# Designing a minibinder against a DUF2493 protein

A tryptophan is the landmark of this site. It sits on a strand of the target, a DUF2493 domain-containing protein from Bacillota, near a helix and a second strand. The starting binder, 71 residues long, meets this surface with a short strand, loops and helices.

Target: MQVVIVGSRDSRELTVDDLIQMIPLNCTRLISGGAEGVDQLARQAAETLGIPLTEYLPDYETYGRRAPLVRNSQIIAEADLVLAFWDMSSHGTAHTITECIRRRIPVKVIDLKQLHS

Starting binder: MTKEEAEKYLEPGILALPPPEEISEEVKKAMDEIFVFDENGDYDPEKLPEGLKKLFKAYKKFLEEKIKELE

Computed backbone of the complex, before any changes:
Amino acid sequence: MQVVIVGSRDSRELTVDDLIQMIPLNCTRLISGGAEGVDQLARQAAETLGIPLTEYLPDYETYGRRAPLVRNSQIIAEADLVLAFWDMSSHGTAHTITECIRRRIPVKVIDLKQLHS
Amino acid sequence: MTKEEAEKYLEPGILALPPPEEISEEVKKAMDEIFVFDENGDYDPEKLPEGLKKLFKAYKKFLEEKIKELE
Repeated sequence: MQVVIVGSRDSRELTVDDLIQMIPLNCTRLISGGAEGVDQLARQAAETLGIPLTEYLPDYETYGRRAPLVRNSQIIAEADLVLAFWDMSSHGTAHTITECIRRRIPVKVIDLKQLHS
Repeated sequence: MTKEEAEKYLEPGILALPPPEEISEEVKKAMDEIFVFDENGDYDPEKLPEGLKKLFKAYKKFLEEKIKELE
């Protein structure tokens, strides 16, 4: 099972251990955008679990200012499950969630404001 | 949809999986409001967060009603 990790930059309440607990036991690969915040936690989780990580970096040379949006669409294309850690306001994460819904890609949206409870 | 499936989707702070085919008109309307494009052919970034919040609320209501029907 390939699991995509996406999320808002403000993830200070999310720990690597929290993320690992949400990853299905049959996960064989993590996929992320290679950015800060949640994406950095995905890298640490992959190292801890001993599984491969694929990072999709924006291709500014090909897509210019659209590169982050294109990258987000590329990330979810291979997903068996998307874990979206959303602060309920971020437009980038909201866009990714909306694309998952449109394409019928399984997505779990985790409300970052409620994790600490 | 079984009761167990509906209860799984209602975990606090988590929306799991896209809505099933047999969904309420309120959920369908909320989904249609998200898929509105601006003059550049992109989603309207100012509407996406609120649109998604409305969708999650409508979907939660639909699931709660479905659970009552299956009791």

All structures and outcomes here are a model's predictions, plausible but never checked by experiment. Each trial makes replacements in the reference, meaning the best design so far, and is compared with it.

## The helix face and the strand pairing

With F35Y, L52A and L55P, is binding tightened or loosened? Greatly loosened, by the look of the prediction, which finds no reliable placement for the binder. In the reference, F35 rests on target T98 and R102, L52 nestles against target W86, A94 and I97, and L55 grazes target I101. Alanine would leave a nonpolar gap and proline could disrupt the binder's third helix, but the blame cannot be divided.

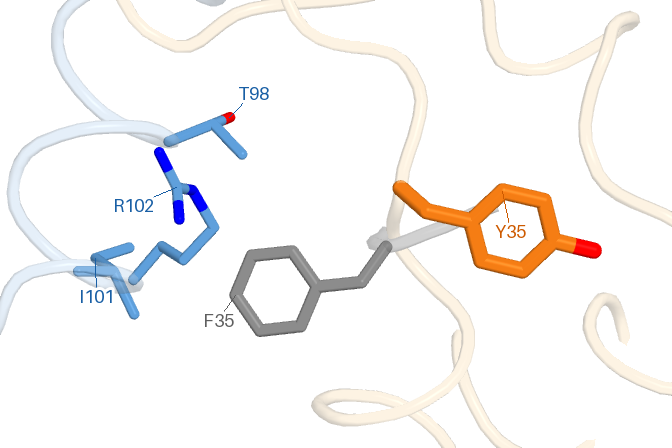
F35Y, overlaid on the earlier pose, near target T98, I101 and R102, with the old side chain gray, the new one orange and target residues blue. Throughout, dashed lines are the polar contacts of just the one model drawn; the description keeps to bonds found in a majority of the models.

Is the combination of E11K, L15F and A16F an upgrade? Yes, a predicted upgrade, and it becomes the reference. On the binder's strand, F15 keeps the backbone hydrogen bond to target V109 and adds side-chain contact with it, while F16 leans on target K108 as alanine did. Position 11 stays clear of the target. The rings plausibly cover more nonpolar surface, though no single replacement can claim the gain.

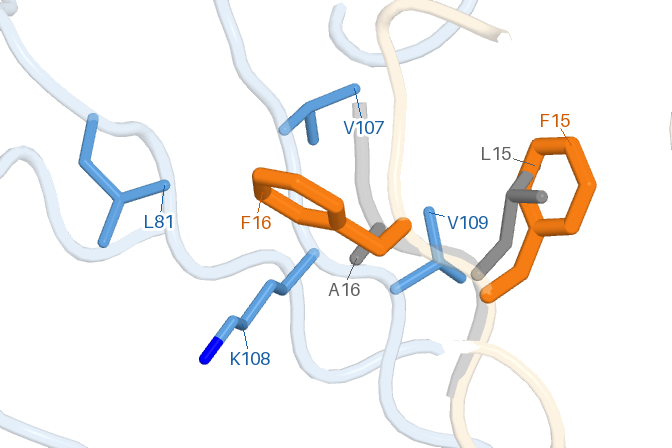
L15F and A16F beside target L81, V107, K108 and V109.

True or false: with F15K and Y43S, the binder holds the target less well than the reference does. True, it is predicted to bind less well. K15 loses its hold on target V109. Y43 lies across target H95, T98 and E99 and hydrogen-bonds to E99 and R102, whereas the short serine makes no lasting contact. Either loss could explain the decline.

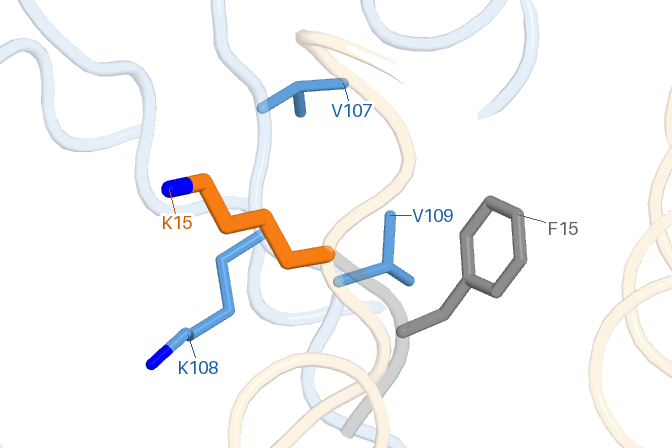
F15K beside target V107, K108 and V109.

If the budget covers only variants that improve binding, does one with P12K, F15H and L17R qualify? It doesn't; predicted binding is about flat. K12 brushes target M22 and its surroundings, H15 moves from target V109 to L81 and K108, and R17 gives up leucine's contacts with target I101 and V107. Binder I14 takes over the backbone bond to V109, so the strand seems to compensate by sliding.

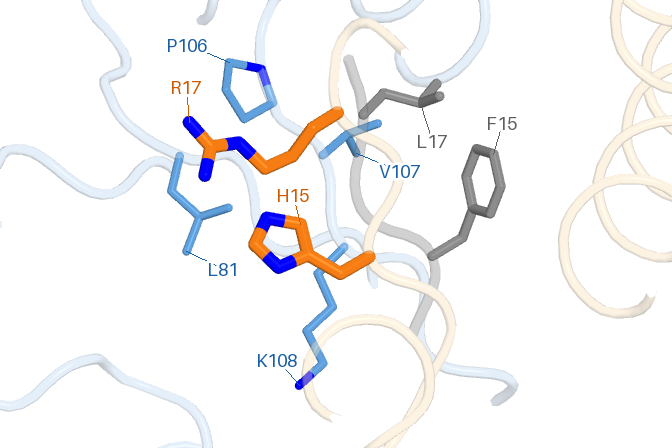
F15H and L17R near target L81, P106, V107 and K108, with the old binder overlaid on the new pose.

Do P12Q, Y43H and P45G compromise binding relative to the reference? No, they roughly match it in the model. H43 still covers target H95 and T98 but lacks tyrosine's hydrogen bonds. G45 swaps proline's packing against target H91 for a backbone hydrogen bond, and Q12 gains one to target K108. A ring at 43 may be enough, or gains may be masking losses.

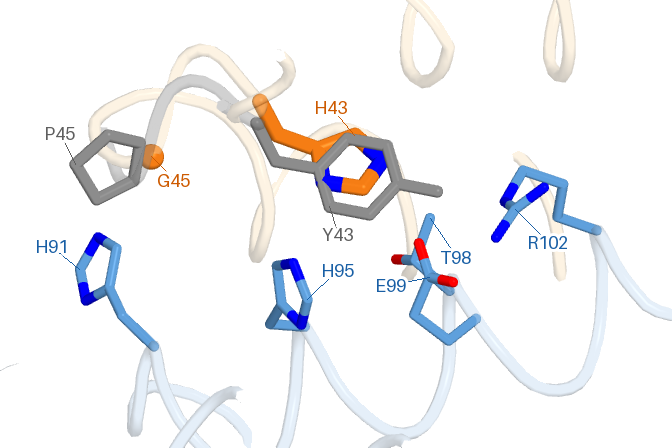
Y43H and P45G near target H91, H95, T98, E99 and R102.

With F15L and P20L, does the grip tighten or loosen? Seemingly neither, according to the prediction. L15 keeps the backbone bond to target V109 and also touches target M88 and D111, although binder L17 loses its bond to target V107. Position 20 has no lasting contact either way. Position 15 thus appears not to require an aromatic ring.

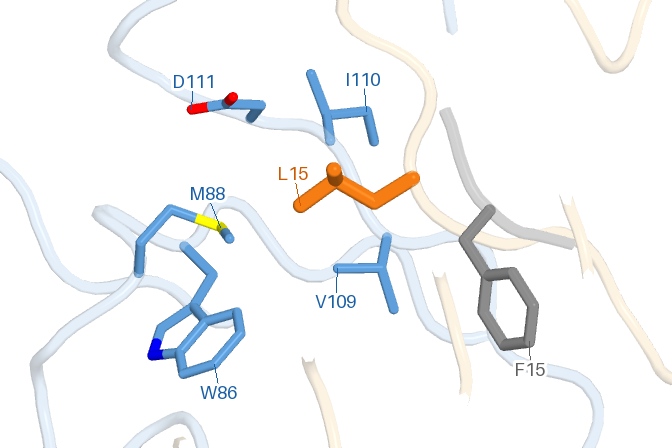
F15L among target W86, M88, V109, I110 and D111.

## The nonpolar patch and its borders

Is L55D an upgrade? No, a severe predicted downgrade, with no dependable model of the complex. Binder L55 only skims target I101, so lost contact hardly explains it. More likely, a charged side chain that favors helices poorly upsets the binder's own packing beside the interface.

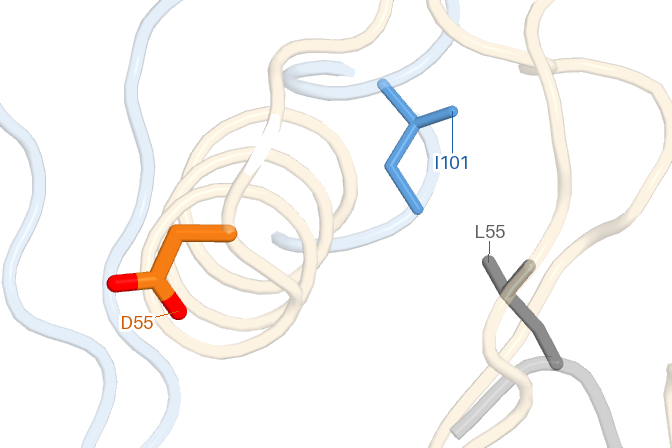
L55D, overlaid on the earlier pose, near target I101.

True or false: G13T, P18E and L48A leave the binder weaker than the reference. True, the model expects weaker binding. T13 loses glycine's backbone bonds to target D111 and Q114, and E18 loses a faint contact with target P106. A48 reaches only target A94, where leucine also covers H95 and T98. Both the strand pairing and the helix contact thin out, and either may be responsible.

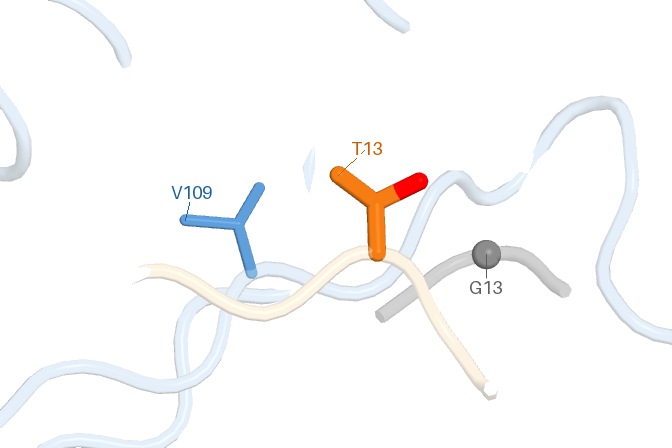
G13T near target V109, with the old binder overlaid on the new pose.

Does I34L earn a place on a budget reserved for better binders? It doesn't; computed binding is essentially level. L34 stays against target T98 but lets go of I101, and binder L17 loses side-chain contact with target V107. This spot seems to tolerate either shape of aliphatic side chain.

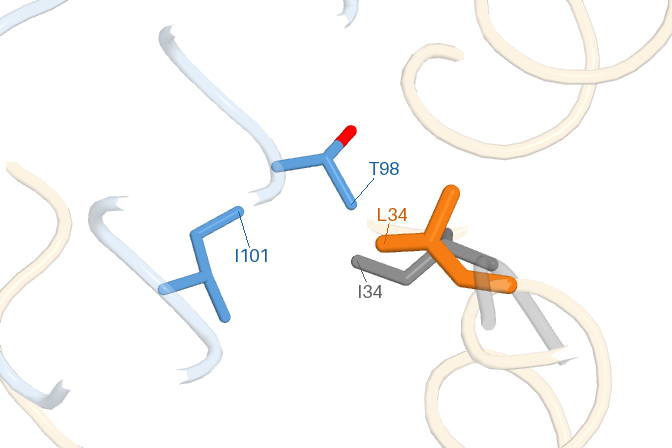
I34L beside target T98 and I101.

Do F35M and L52P compromise binding? Yes, badly, in a prediction that settles on no trustworthy pose. In the reference, F35 spans target T98, I101 and R102, and L52 fills the space by target W86, A94 and I97. Methionine lacks the broad ring, and proline probably distorts the helix. As before, these positions change together, so their effects cannot be separated.

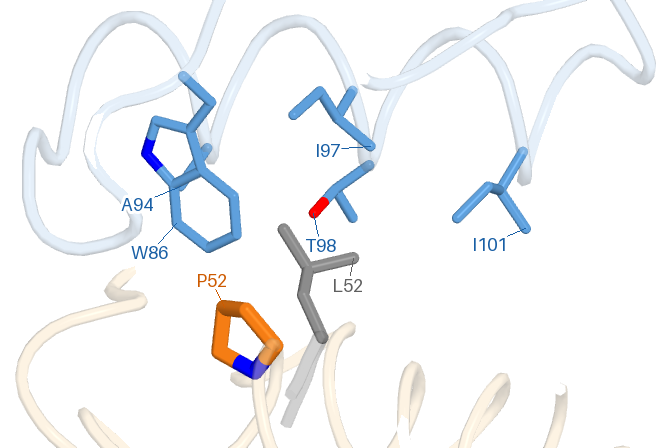
L52P, overlaid on the earlier pose, near target W86, A94, I97, T98 and I101.

With P45A and L48Y, is the hold tighter or looser? Looser, by the look of the model. A45 hydrogen-bonds through its backbone to target H91 but no longer nestles against it. Y48 keeps target A94 and H95, yet both it and binder Y43 lose target T98. Tyrosine may be too bulky here, though the proline's removal could also matter.

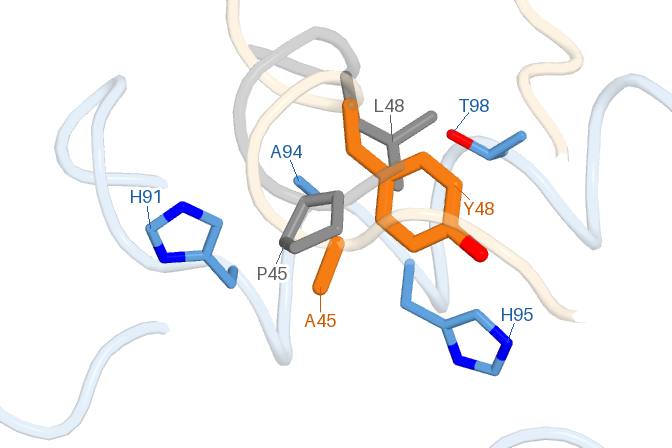
L48Y and P45A near target H91, A94, H95 and T98.

## The strand's flanks and the start of the third helix

Is P12I an upgrade? Yes, the model counts it as one, and it becomes the reference. P12 only grazes target Q114, whereas I12 forms a backbone hydrogen bond to target K108. The strand slides, so that binder F15 pairs with target V107 instead of V109 and rests on I101. Glutamine at 12 came with a similar shift and no gain, albeit alongside other replacements, so these contacts do not fully explain the improvement.

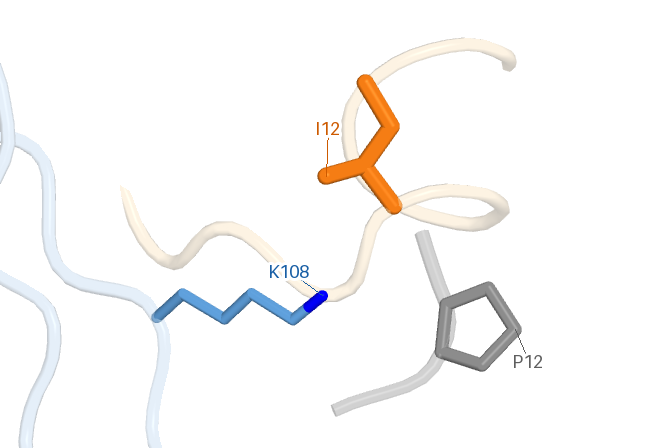
P12I near target K108, with the old binder overlaid on the new pose.

True or false: with E46A and P49A, the binder no longer matches the reference. True, its predicted binding is far poorer. Position 46 just brushes target H91 either way. A49 keeps target W86 but loses proline's contacts with S89 and H91, and the salt bridge from binder D42 to target R66 disappears. Proline may help by fixing the start of the third helix, although it is not tested alone.

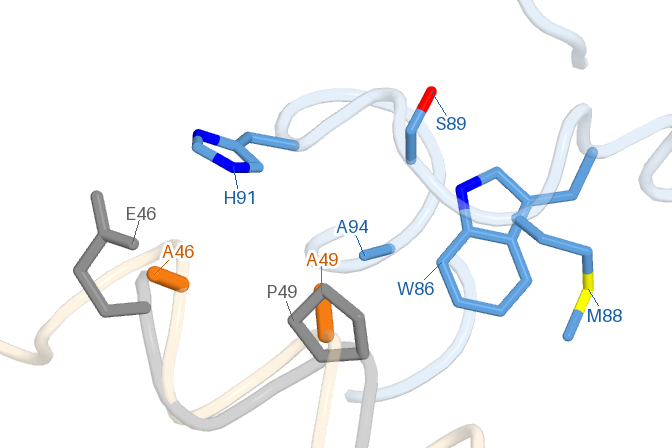
P49A and E46A near target W86, M88, S89, H91 and A94.

If only improvements get funded, does the pair F15L and F16L qualify? It doesn't; predicted binding goes down. The strand slides again: L15 moves to target K108, while L16 leaves target R104 and P106 to take over the contacts with I101 and V107. Since leucine at 15 was tolerated earlier, the lost ring at 16 is the likelier cause, though the reference has since changed.

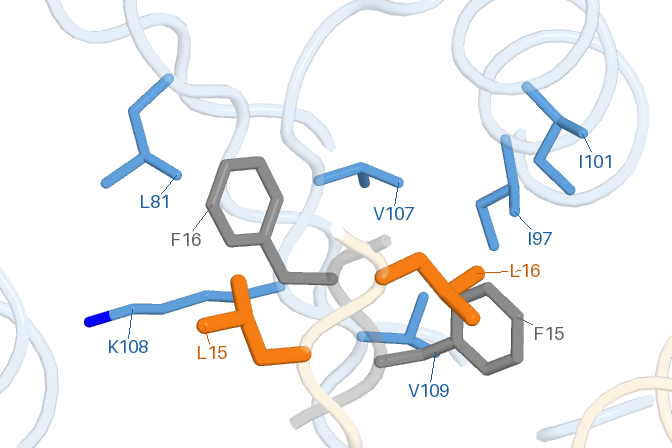
F16L and F15L near target L81, I97, I101, V107, K108 and V109, with the old binder overlaid on the new pose.

Does P18N compromise binding relative to the reference? Yes, the prediction says it does. P18 lightly touches target R104, and N18 only skims R104, I105 and P106. The pose shifts, with binder I12 losing its bond to target K108 and F15 returning to target V109. The contacts offer no clear cause, but proline's stiffness may steady the loop after the strand.

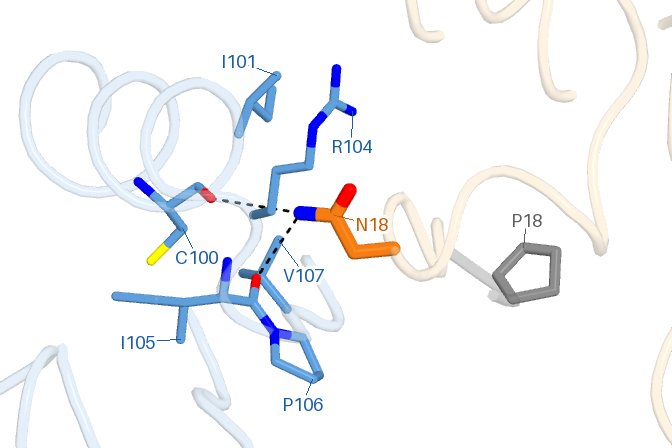
P18N near target I101, R104, I105, P106 and V107, with the old binder overlaid on the new pose.

With E46L, L48Y and P49K, is binding tightened or loosened? Sharply loosened, it appears, as no credible complex is predicted. In the reference, E46 grazes target H91, L48 covers target A94, H95 and T98, and P49 sits against target W86, S89 and H91. A bulky ring and a long, charged side chain plausibly crowd this close-fitting corner, though neither is isolated.

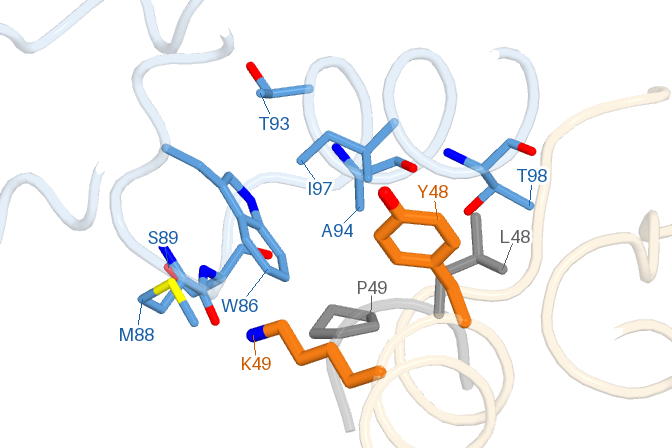
L48Y and P49K, overlaid on the earlier pose, near target W86, M88, S89, A94, I97 and T98.

Is the pair M31Q and L48I an upgrade? Yes, a predicted upgrade, and it is carried forward. Q31 reaches target I101, where methionine had no lasting contact, and I48 keeps target A94 and T98 while releasing H95. The pose shifts: binder I12 meets target M22, and the backbones of binder L10 and K11 bond to target Q114. Isoleucine may preserve leucine's nonpolar fit, but the credit belongs to the pair.

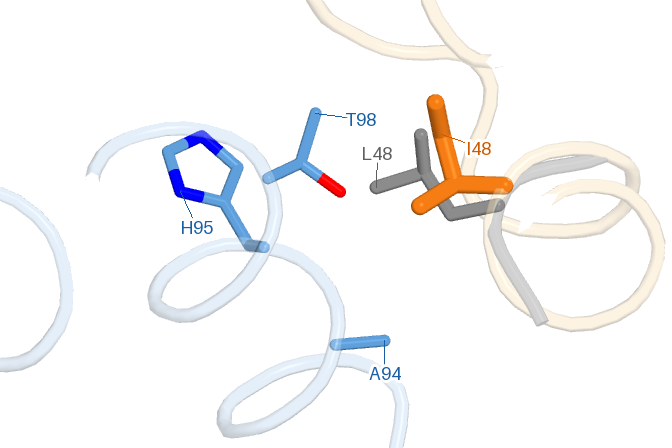
L48I beside target A94, H95 and T98.

## The interface as a whole

This last design is the best overall. It carries E11K, P12I, L15F, A16F, M31Q and L48I, and is predicted to bind far better than the start, with a confidently modelled interface.

Final binder: MTKEEAEKYLKIGIFFLPPPEEISEEVKKAQDEIFVFDENGDYDPEKIPEGLKKLFKAYKKFLEEKIKELE

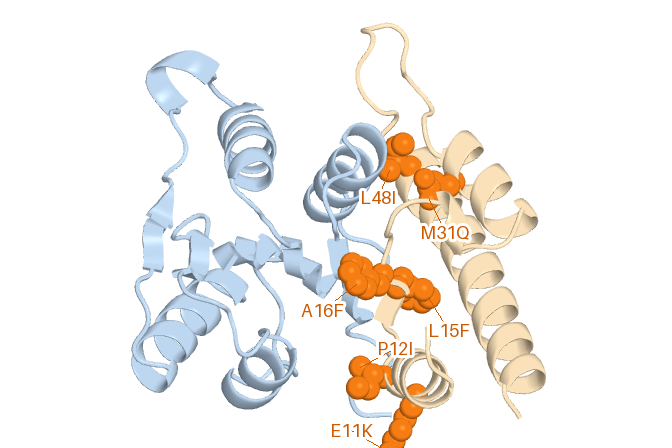
The final complex, with the target pale blue, the binder pale orange and side chains that differ from the start as orange spheres.

The predictions favor a binder strand that pairs with the target's backbone at V107, V109 and D111, here through binder L17, F15 and G13. They favor isoleucine at binder position 12 and a large nonpolar side chain at 16, while 15 accepts phenylalanine or leucine.

Against the target's helix, the favored binder has an aliphatic residue at 34, phenylalanine at 35, a ring at 43 and leucine or isoleucine at 48. Around target W86, it keeps P49, L52 and F56. Much of this rests on grouped replacements, and F56 is never varied.

The clearest things to avoid, each tested alone, are aspartate at binder position 55 and asparagine in place of P18. The predictions also disfavor variants that put proline inside the third helix, remove P49, shrink 43 to serine, or place alanine or tyrosine at 48.